Target, a DUF2141 domain-containing protein from Pseudomonas: MKRLPLCVFGLIWTLGHAHAADLNVTFTDIEEAKGELLVAVFASADAWDNDKPLEASAHIPVTGTTVQHTFKNLKPGTYAVSVIRDANGNQKLDTNFIGMPTEQYGYSQNPPLKMRKATFEETRFELNDSIQAITIKLR

Starting minibinder, 64 residues: SEEEERRRLYRKARRKYLPPGMEREFRRAFDFLFRYAKENGLNVEEYIDVMFFDMRIFRHFYNQ

The two are predicted to dock like this:
């Protein structure tokens, strides 16, 4: 009587390997409590570079100089995050061109400002099968 | 010449970032960014690249 029902044990192990993880993001250094954060989560370098569908996204009201958001139910893996603050709330691309050079932005891993697009390698992090927390400075 | 540089960089940016049906808006944005980078002593190609990347994300949320 040393063997438990194999089917039940095997099913439990299978379910235990189907992980979902939460990504907690804290956005800091926001200049004023105004507008929205537009947050994009990328699951690959191809998505980062080539306008592929996002893994997740969020509109987050800016209620202070620090804002927090959780992306739930992500598979473990490699991710990168980009954030833009839309301070004027215009919601139209062509009427915001002048505003875009001065709006705050940030990337996961907080790479140095170089006035160039950050690469996926500079921004990527690993999301494991537990809760992961990151901080992104808006600049 | 500056105009030759502008045309070369426009073609590169267009291949990478032009959304369908938005060429007039894209050209206006490019010309603004090119002038802004030149006037502020920025690396023009890198600046244009970061700004269109950010605009692409902005469009994801608003202009689909």
């Amino acid at each position: 009587m040393k063997r438990l029902p194999l089917c039940v044990f095997g099913l439990i192990w299978t379910l235990g390997h189907a992980h979902a993880a939460d990504l907690n993001v804290t956005f800091t250094d926001i200049e004023e409590a105004k507008g929205e954060l537009l947050v994009a989560v990328f699951a690959s370098a191809d998505a980062w570079d080539n306008d592929k569908p996002l893994e997740a996204s969020a509109h987050i009201p800016v209620t202070g100089t620090t804002v927090q958001h959780t992306f739930k139910n992500l598979k473990p893996g490699t991710y990168a995050v980009s954030v833009i603050r839309d301070a004027n709330g215009n919601q139209k691309l062509d009427t915001n061109f002048i505003g875009m050079p001065t709006e705050q932005y940030g990337y996961s891993q907080n790479p140095p400002l170089k006035m160039r697009k950050a690469t996926f390698e500079e921004t990527r992090f690993e999301l494991n099968d537990s809760i992961q927390a990151i901080t992104i400075k808006l600049r | 010449s500056e105009e030759e540089e502008r045309r070369r960089l426009y073609r590169k940016a267009r291949r990478k970032y032009l959304p369908p049906g938005m060429e007039r808006e894209f050209r206006r944005a490019f010309d603004f960014l090119f002038r802004y980078a030149k006037e502020n002593g920025l690396n023009v190609e890198e600046y244009i690249d970061v700004m269109f990347f950010d605009m692409r994300i902005f469009r994801h949320f608003y202009n689909q």

The site on the target combined nonpolar surfaces, around Trp48, around Leu38 and Ile84, and from Leu93 to Pro101, with charged residues such as Asp51, Asp86, Asp94, Glu103, Arg116 and Lys117. The starting binder laid its third helix across this site, while its second helix met target Phe97, Ile98 and Pro101. All structures and outcomes below were computed predictions, untested by experiment. Each mutant was made from the best design so far and compared with it.

## Mutant 1: M55R

M55R was predicted to cause a loss of binding. Binder Met55, in the third helix, had rested against target Leu93, Phe97 and Met100, and the arginine mutant could not be placed reliably on the target. A charged group was probably unwelcome among these nonpolar side chains.

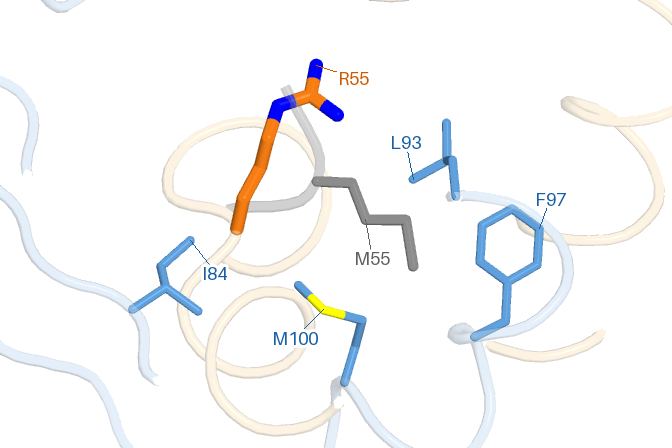
M55R laid onto the earlier design's pose, with the old side chain in gray, the new one in orange, and target Ile84, Leu93, Phe97 and Met100 in blue. Only one of the repeated predictions is pictured each time, with dashes for its possible hydrogen bonds; the text follows the consensus of the predictions, so the two can differ.

## Mutant 2: Y62F

Modelled binding after Y62F was reduced. Near the end of the third helix, binder Tyr62 had touched target Leu38 and Gln91 and formed a hydrogen bond with Asp86. Phenylalanine keeps the ring but lacks the hydroxyl, so that bond may have mattered, although the mutant's binding geometry was too uncertain to inspect.

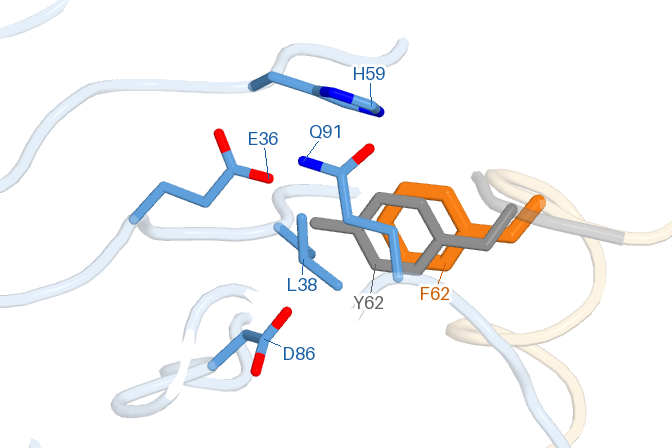
Y62F with target Leu38, His59, Asp86 and Gln91.

## Mutant 3: F53Y

F53Y gave what was likely, by prediction, a poorer binder than the best design so far. Binder Phe53, in the third helix, had lain against target Trp48 and Lys117. No dependable complex emerged with tyrosine, perhaps because its hydroxyl would have had to shed water without finding a partner.

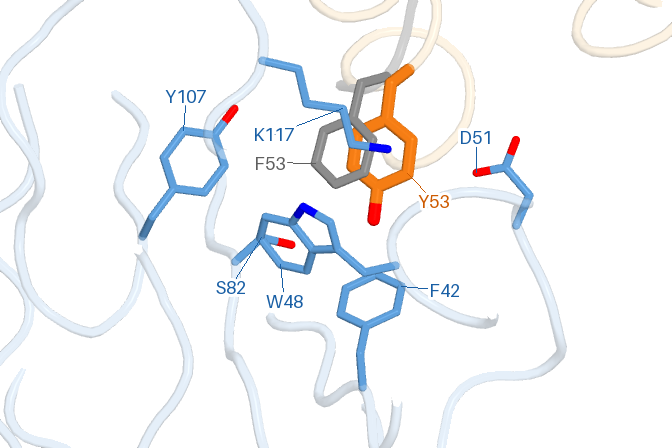
F53Y with target Phe42, Trp48, Tyr107 and Lys117.

## Mutant 4: E46Q

The E46Q mutant showed poorer computed binding. Binder Glu46, early in the third helix, had contacted target Arg116, and with glutamine the binder's placement became uncertain. The two side chains are similar in size, which suggested that negative charge was useful beside this basic loop of the target.

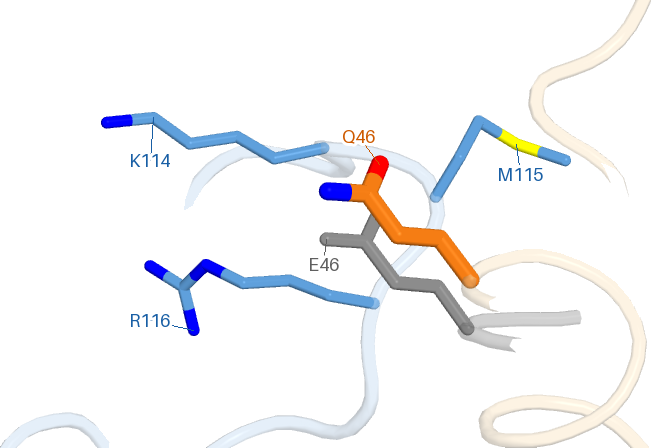
E46Q with target Lys114, Met115 and Arg116.

## Mutant 5: F58N

When the binder took on F58N, the predicted result was weaker binding. Binder Phe58, in the third helix, had reached target Leu38, Asp86, Asn96 and Met100. The mutant yielded no trustworthy bound structure; asparagine was plausibly too short to span these residues.

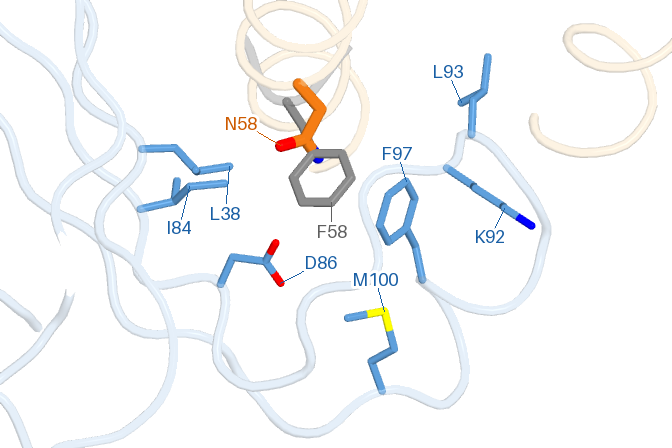
F58N with target Leu38, Ile84, Asp86 and Met100.

## Mutant 6: A29W

Binding after A29W was predicted to improve. In the second helix, binder Ala29 had touched only target Phe97, whereas tryptophan covered both Leu93 and Phe97 and formed a hydrogen bond with Asp94. The indole apparently suited this spot by offering a broad nonpolar face and an NH donor together. Elsewhere, binder Leu33 and Met51 gained contacts with target Phe97 and Met100, respectively, and binder Glu25 no longer pressed against the like-charged target Asp94. A29W was carried forward.

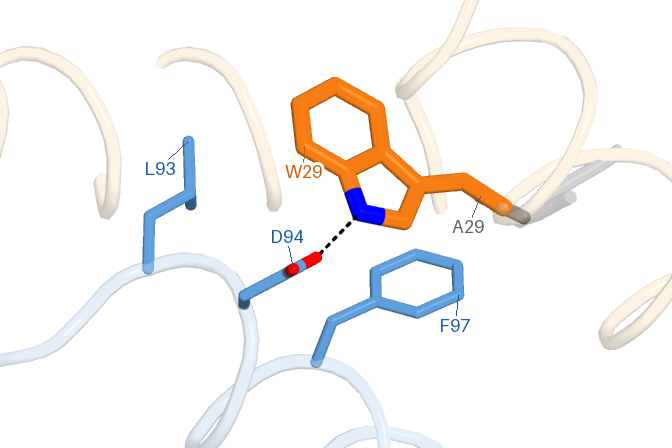
A29W with target Leu93, Asp94 and Phe97.

## Mutant 7: F53R

With F53R, the design was expected to be a far poorer binder than the best so far. The replacement removed the ring that had met target Trp48 and Lys117, and left no credible binding arrangement. Repulsion from target Lys117 may have contributed. Together with F53Y, this suggested a preference for a wholly nonpolar side chain here.

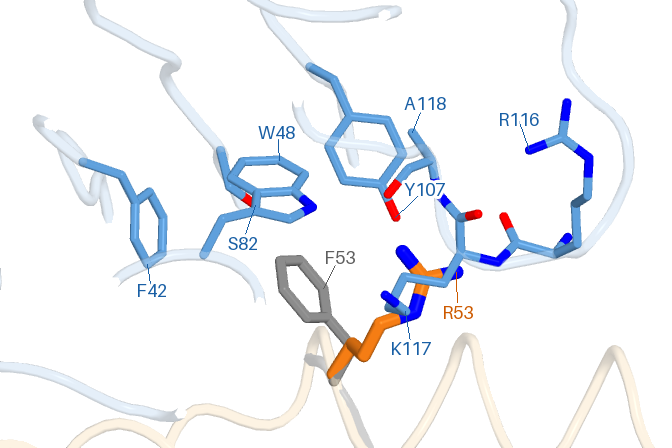
F53R laid onto the earlier design's pose, with target Phe42, Trp48, Tyr107 and Lys117.

## Mutant 8: Y36I

The Y36I mutant showed much poorer predicted binding. Binder Tyr36, in the second helix, had leaned on target Pro101, and the isoleucine mutant could not be positioned with confidence. Aromatic rings often stack well on proline, and a shorter, branched side chain probably could not reproduce that fit.

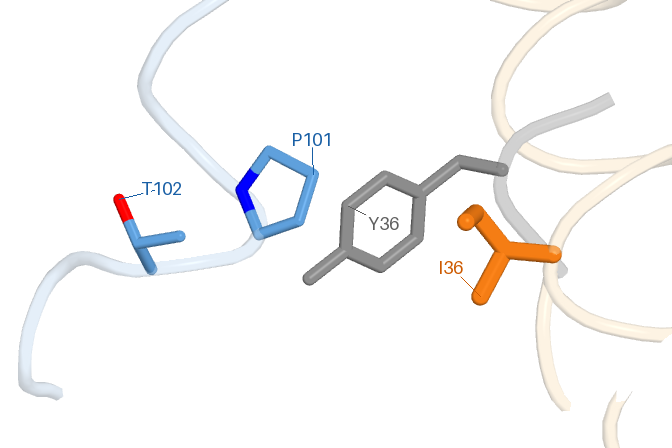
Y36I with target Pro101 and Thr102.

## Mutant 9: M22Y

Introducing M22Y brought essentially no change in computed binding. Binder Met22, in a loop, had only grazed target Leu93, and tyrosine made no consistent contact with the target. The position seemed peripheral, and methionine was retained.

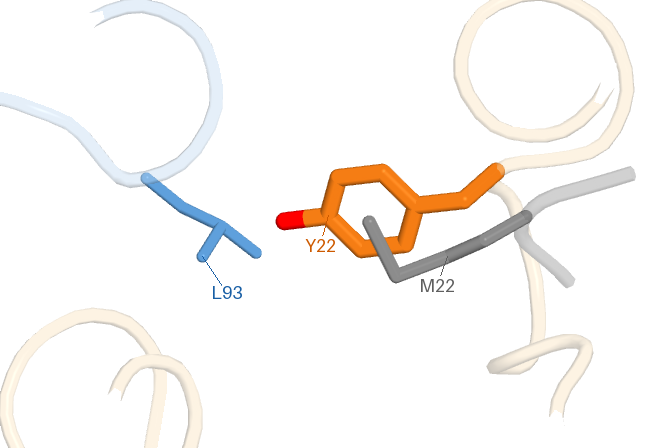
M22Y with target Leu93.

## Mutant 10: D54L

Modelled binding after D54L was improved. Binder Asp54, in the third helix, had sat against target Ile84; leucine kept that contact and added Tyr105. Binder Phe53 also reached target Ser82, while binder Ile57 left target Ala40. The likely benefit was exchanging a carboxylate, which is costly to bury, for a hydrocarbon matched to its neighbours. D54L was carried forward, giving A29W+D54L.

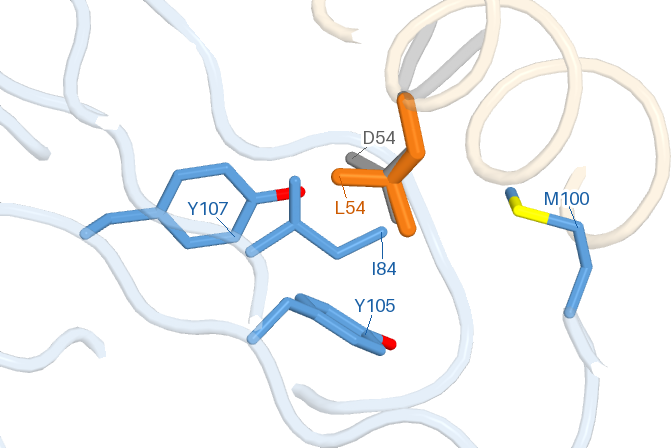
D54L with target Ile84, Met100, Tyr105 and Tyr107.

## Mutant 11: V50R

V50R was predicted to make a poorer binder than the best design so far. Binder Val50, in the third helix, had nestled against target Tyr105, Arg116 and Lys117, but arginine merely brushed Glu103 and Tyr105. The binder shifted on the target, and its Trp29 lost the hydrogen bond to target Asp94. Repulsion from the basic loop offered a plausible explanation.

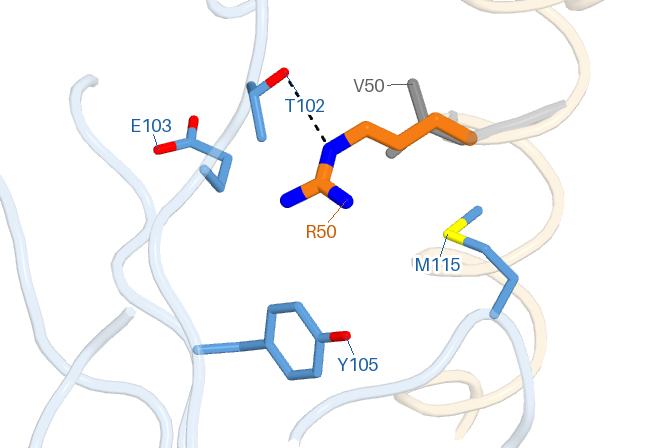
V50R, with the old binder laid onto the new pose, beside target Glu103, Tyr105 and Met115.

## Mutant 12: V50F

The V50F mutant showed about the same computed binding. Phenylalanine kept the valine's contacts and added target Met115, so bulk alone was unlikely to explain the arginine result. Other changes may have cancelled out: binder Asp49 gained a salt bridge to target Lys117, while binder Arg28 and Trp29 lost their polar bonds to target Asp94. Valine was retained.

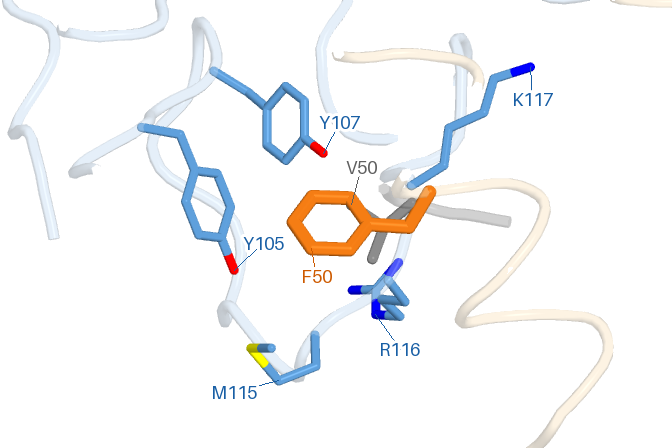
V50F with target Tyr105, Met115, Arg116 and Lys117.

## Mutant 13: D49G

When the binder took on D49G, no real change in binding was predicted. Binder Asp49, in the third helix, had lain against target Lys117, which glycine scarcely reached. Binder Arg56 rearranged its hydrogen bonds to the target backbone and gained a salt bridge with target Asp51, possibly compensating. The replacement was not kept.

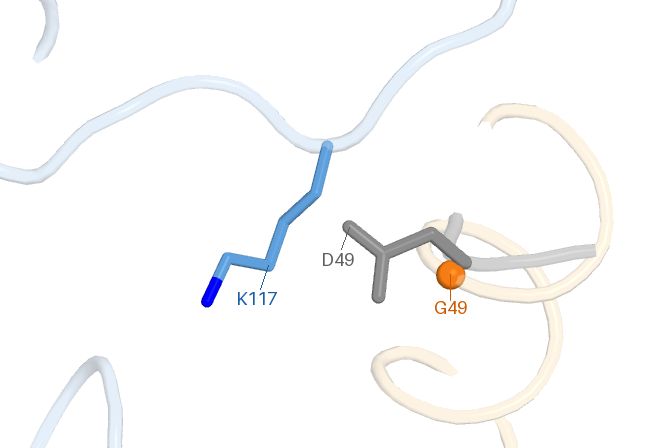
D49G with target Lys117.

## Mutant 14: F32Y

Expected binding after F32Y was largely unchanged. At this position in the binder's second helix, both rings contacted target Phe97, Ile98 and Pro101, and tyrosine added a hydrogen bond to the Ile98 backbone. That bond may only have repaid the cost of taking the hydroxyl out of water. Phenylalanine stayed.

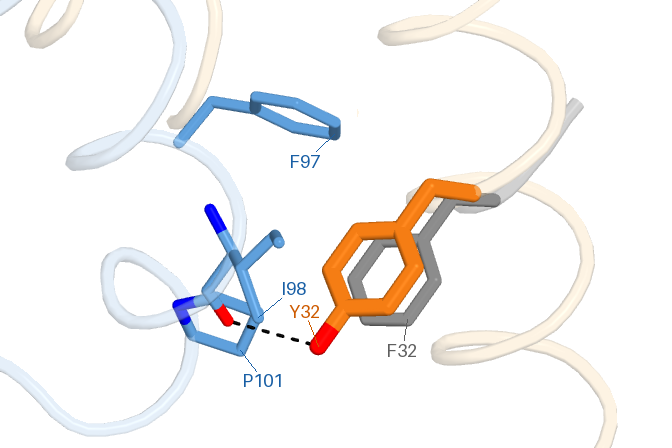
F32Y with target Phe97, Ile98 and Pro101.

## Mutant 15: F58K

F58K gave a design predicted to bind far better than the best so far. Binder Phe58 had by then been in contact with target Leu38, Ile84, Asp86, Leu93 and Met100. Lysine preserved all of these contacts and added salt bridges to Asp86 and Glu103 and a hydrogen bond to Asn96. Its methylene chain apparently served the nonpolar walls of this pocket, while its charged tip satisfied polar groups that a phenyl ring could not. Binder Arg56 also gained a salt bridge to target Asp51. F58K was carried forward, giving A29W+D54L+F58K.

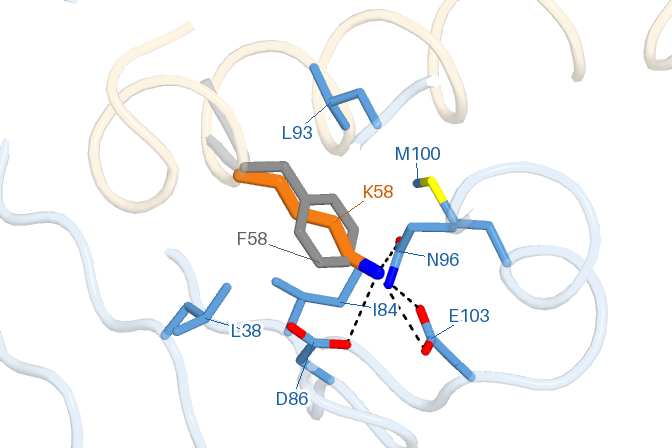
F58K with target Leu38, Ile84, Asp86, Asn96 and Glu103.

## Mutant 16: K58N

The K58N mutant showed far poorer modelled binding. Asparagine touched only target Leu38 and Leu93, giving up the salt bridges and the hydrogen bond of lysine, and binder Tyr62 lost its own hydrogen bond to target Asn96. As with F58N, polarity without reach or charge appeared insufficient for this pocket.

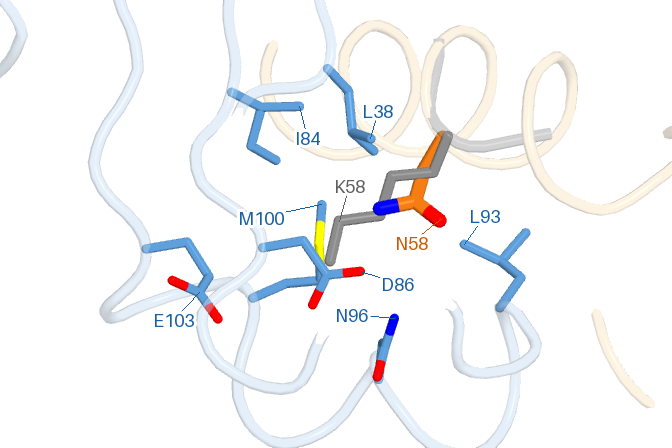
K58N with target Leu38, Asp86, Leu93, Asn96 and Glu103.

## Mutant 17: L54F

Introducing L54F left predicted binding about where it was. Binder Leu54 had contacted target Ile84 and Tyr105, and phenylalanine extended this to Ser82, Val83 and Tyr107. The wider footprint brought no clear advantage, suggesting that leucine already supplied the nonpolar cover needed here. Leucine was retained.

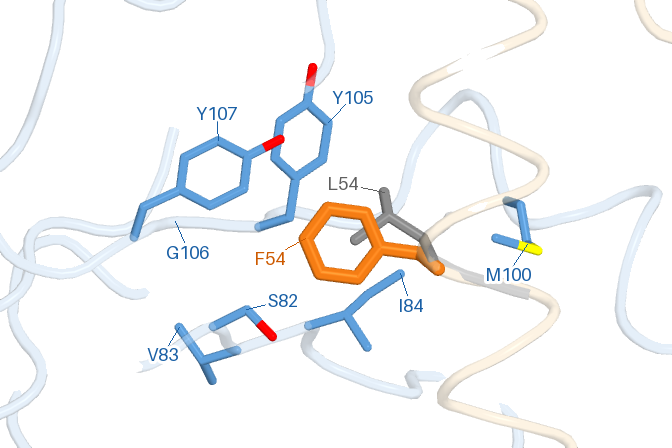
L54F with target Ser82, Val83, Ile84, Tyr105 and Tyr107.

## Mutant 18: R59H

Computed binding after R59H was reduced. Arginine and histidine at this position in the binder's third helix both touched target Leu93, so the local contacts did not explain the result. The effect may have been indirect, since binder Lys58 lost its salt bridge to target Asp86 and binder Arg56 its hydrogen bond to the backbone of target Trp48.

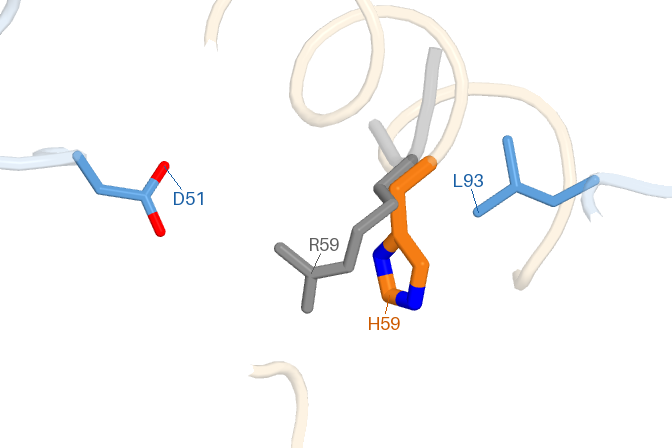
R59H with target Asp51 and Leu93.

## Mutant 19: K58L

With K58L, the design was expected to be a poorer binder than the best so far. Of the lysine's partners, leucine kept only target Ile84 and Met100, and it could form none of the polar bonds. The decline was smaller than with asparagine, consistent with a pocket that rewarded nonpolar packing but favored it most when joined to a positive charge.

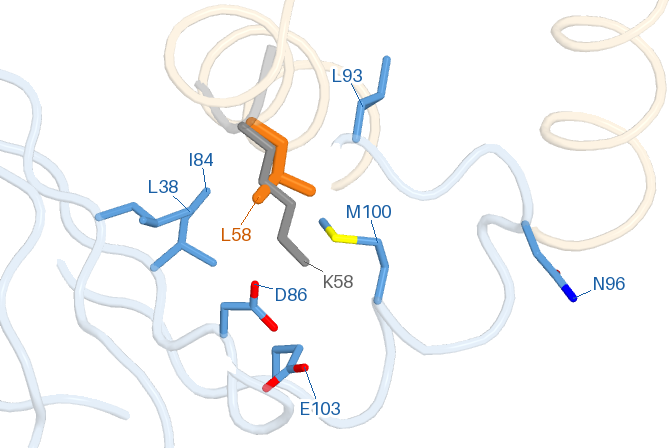
K58L with target Ile84, Asp86, Met100 and Glu103.

## Final design and preferences of the target

The best design overall was A29W+D54L+F58K, which was predicted to bind far better than the starting binder and had a confidently modelled interface.

Final sequence: SEEEERRRLYRKARRKYLPPGMEREFRRWFDFLFRYAKENGLNVEEYIDVMFFLMRIKRHFYNQ

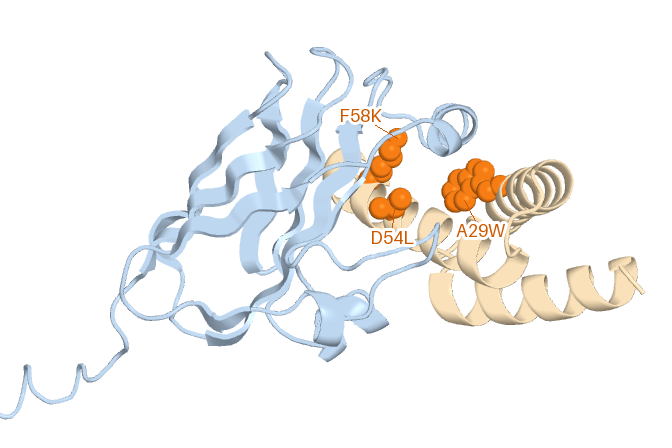
The whole final complex, with the target in pale blue, the binder in pale orange and the side chains that differ from the start as orange spheres.

The predictions favored a binder whose third helix carried most of the interface. Position 58 was best served by lysine, long enough to cross nonpolar residues and pair with target Asp86 and Glu103. Around it, the favored binder side chains were nonpolar: valine or phenylalanine at 50, phenylalanine at 53 against target Trp48, leucine or phenylalanine at 54 against target Ile84 and Tyr105, and methionine at 55. Binder Glu46 beside target Arg116, the hydroxyl of binder Tyr62 beside target Asp86, and binder Arg59 each outperformed the one alternative tried.

On the binder's second helix, the predictions favored aromatic residues facing the target stretch from Leu93 to Pro101: tryptophan at 29, phenylalanine or tyrosine at 32, and tyrosine at 36. Binder positions 22 and 49 tolerated the replacements tested.

The choices to avoid for predicted binding were arginine at 50, 53 or 55, tyrosine at 53, aspartate at 54, alanine at 29, isoleucine at 36, and short or uncharged side chains at 58. Extra contacts alone did not ensure a gain; the replacements that helped appeared to match both the shape and the polarity of the target surface they faced.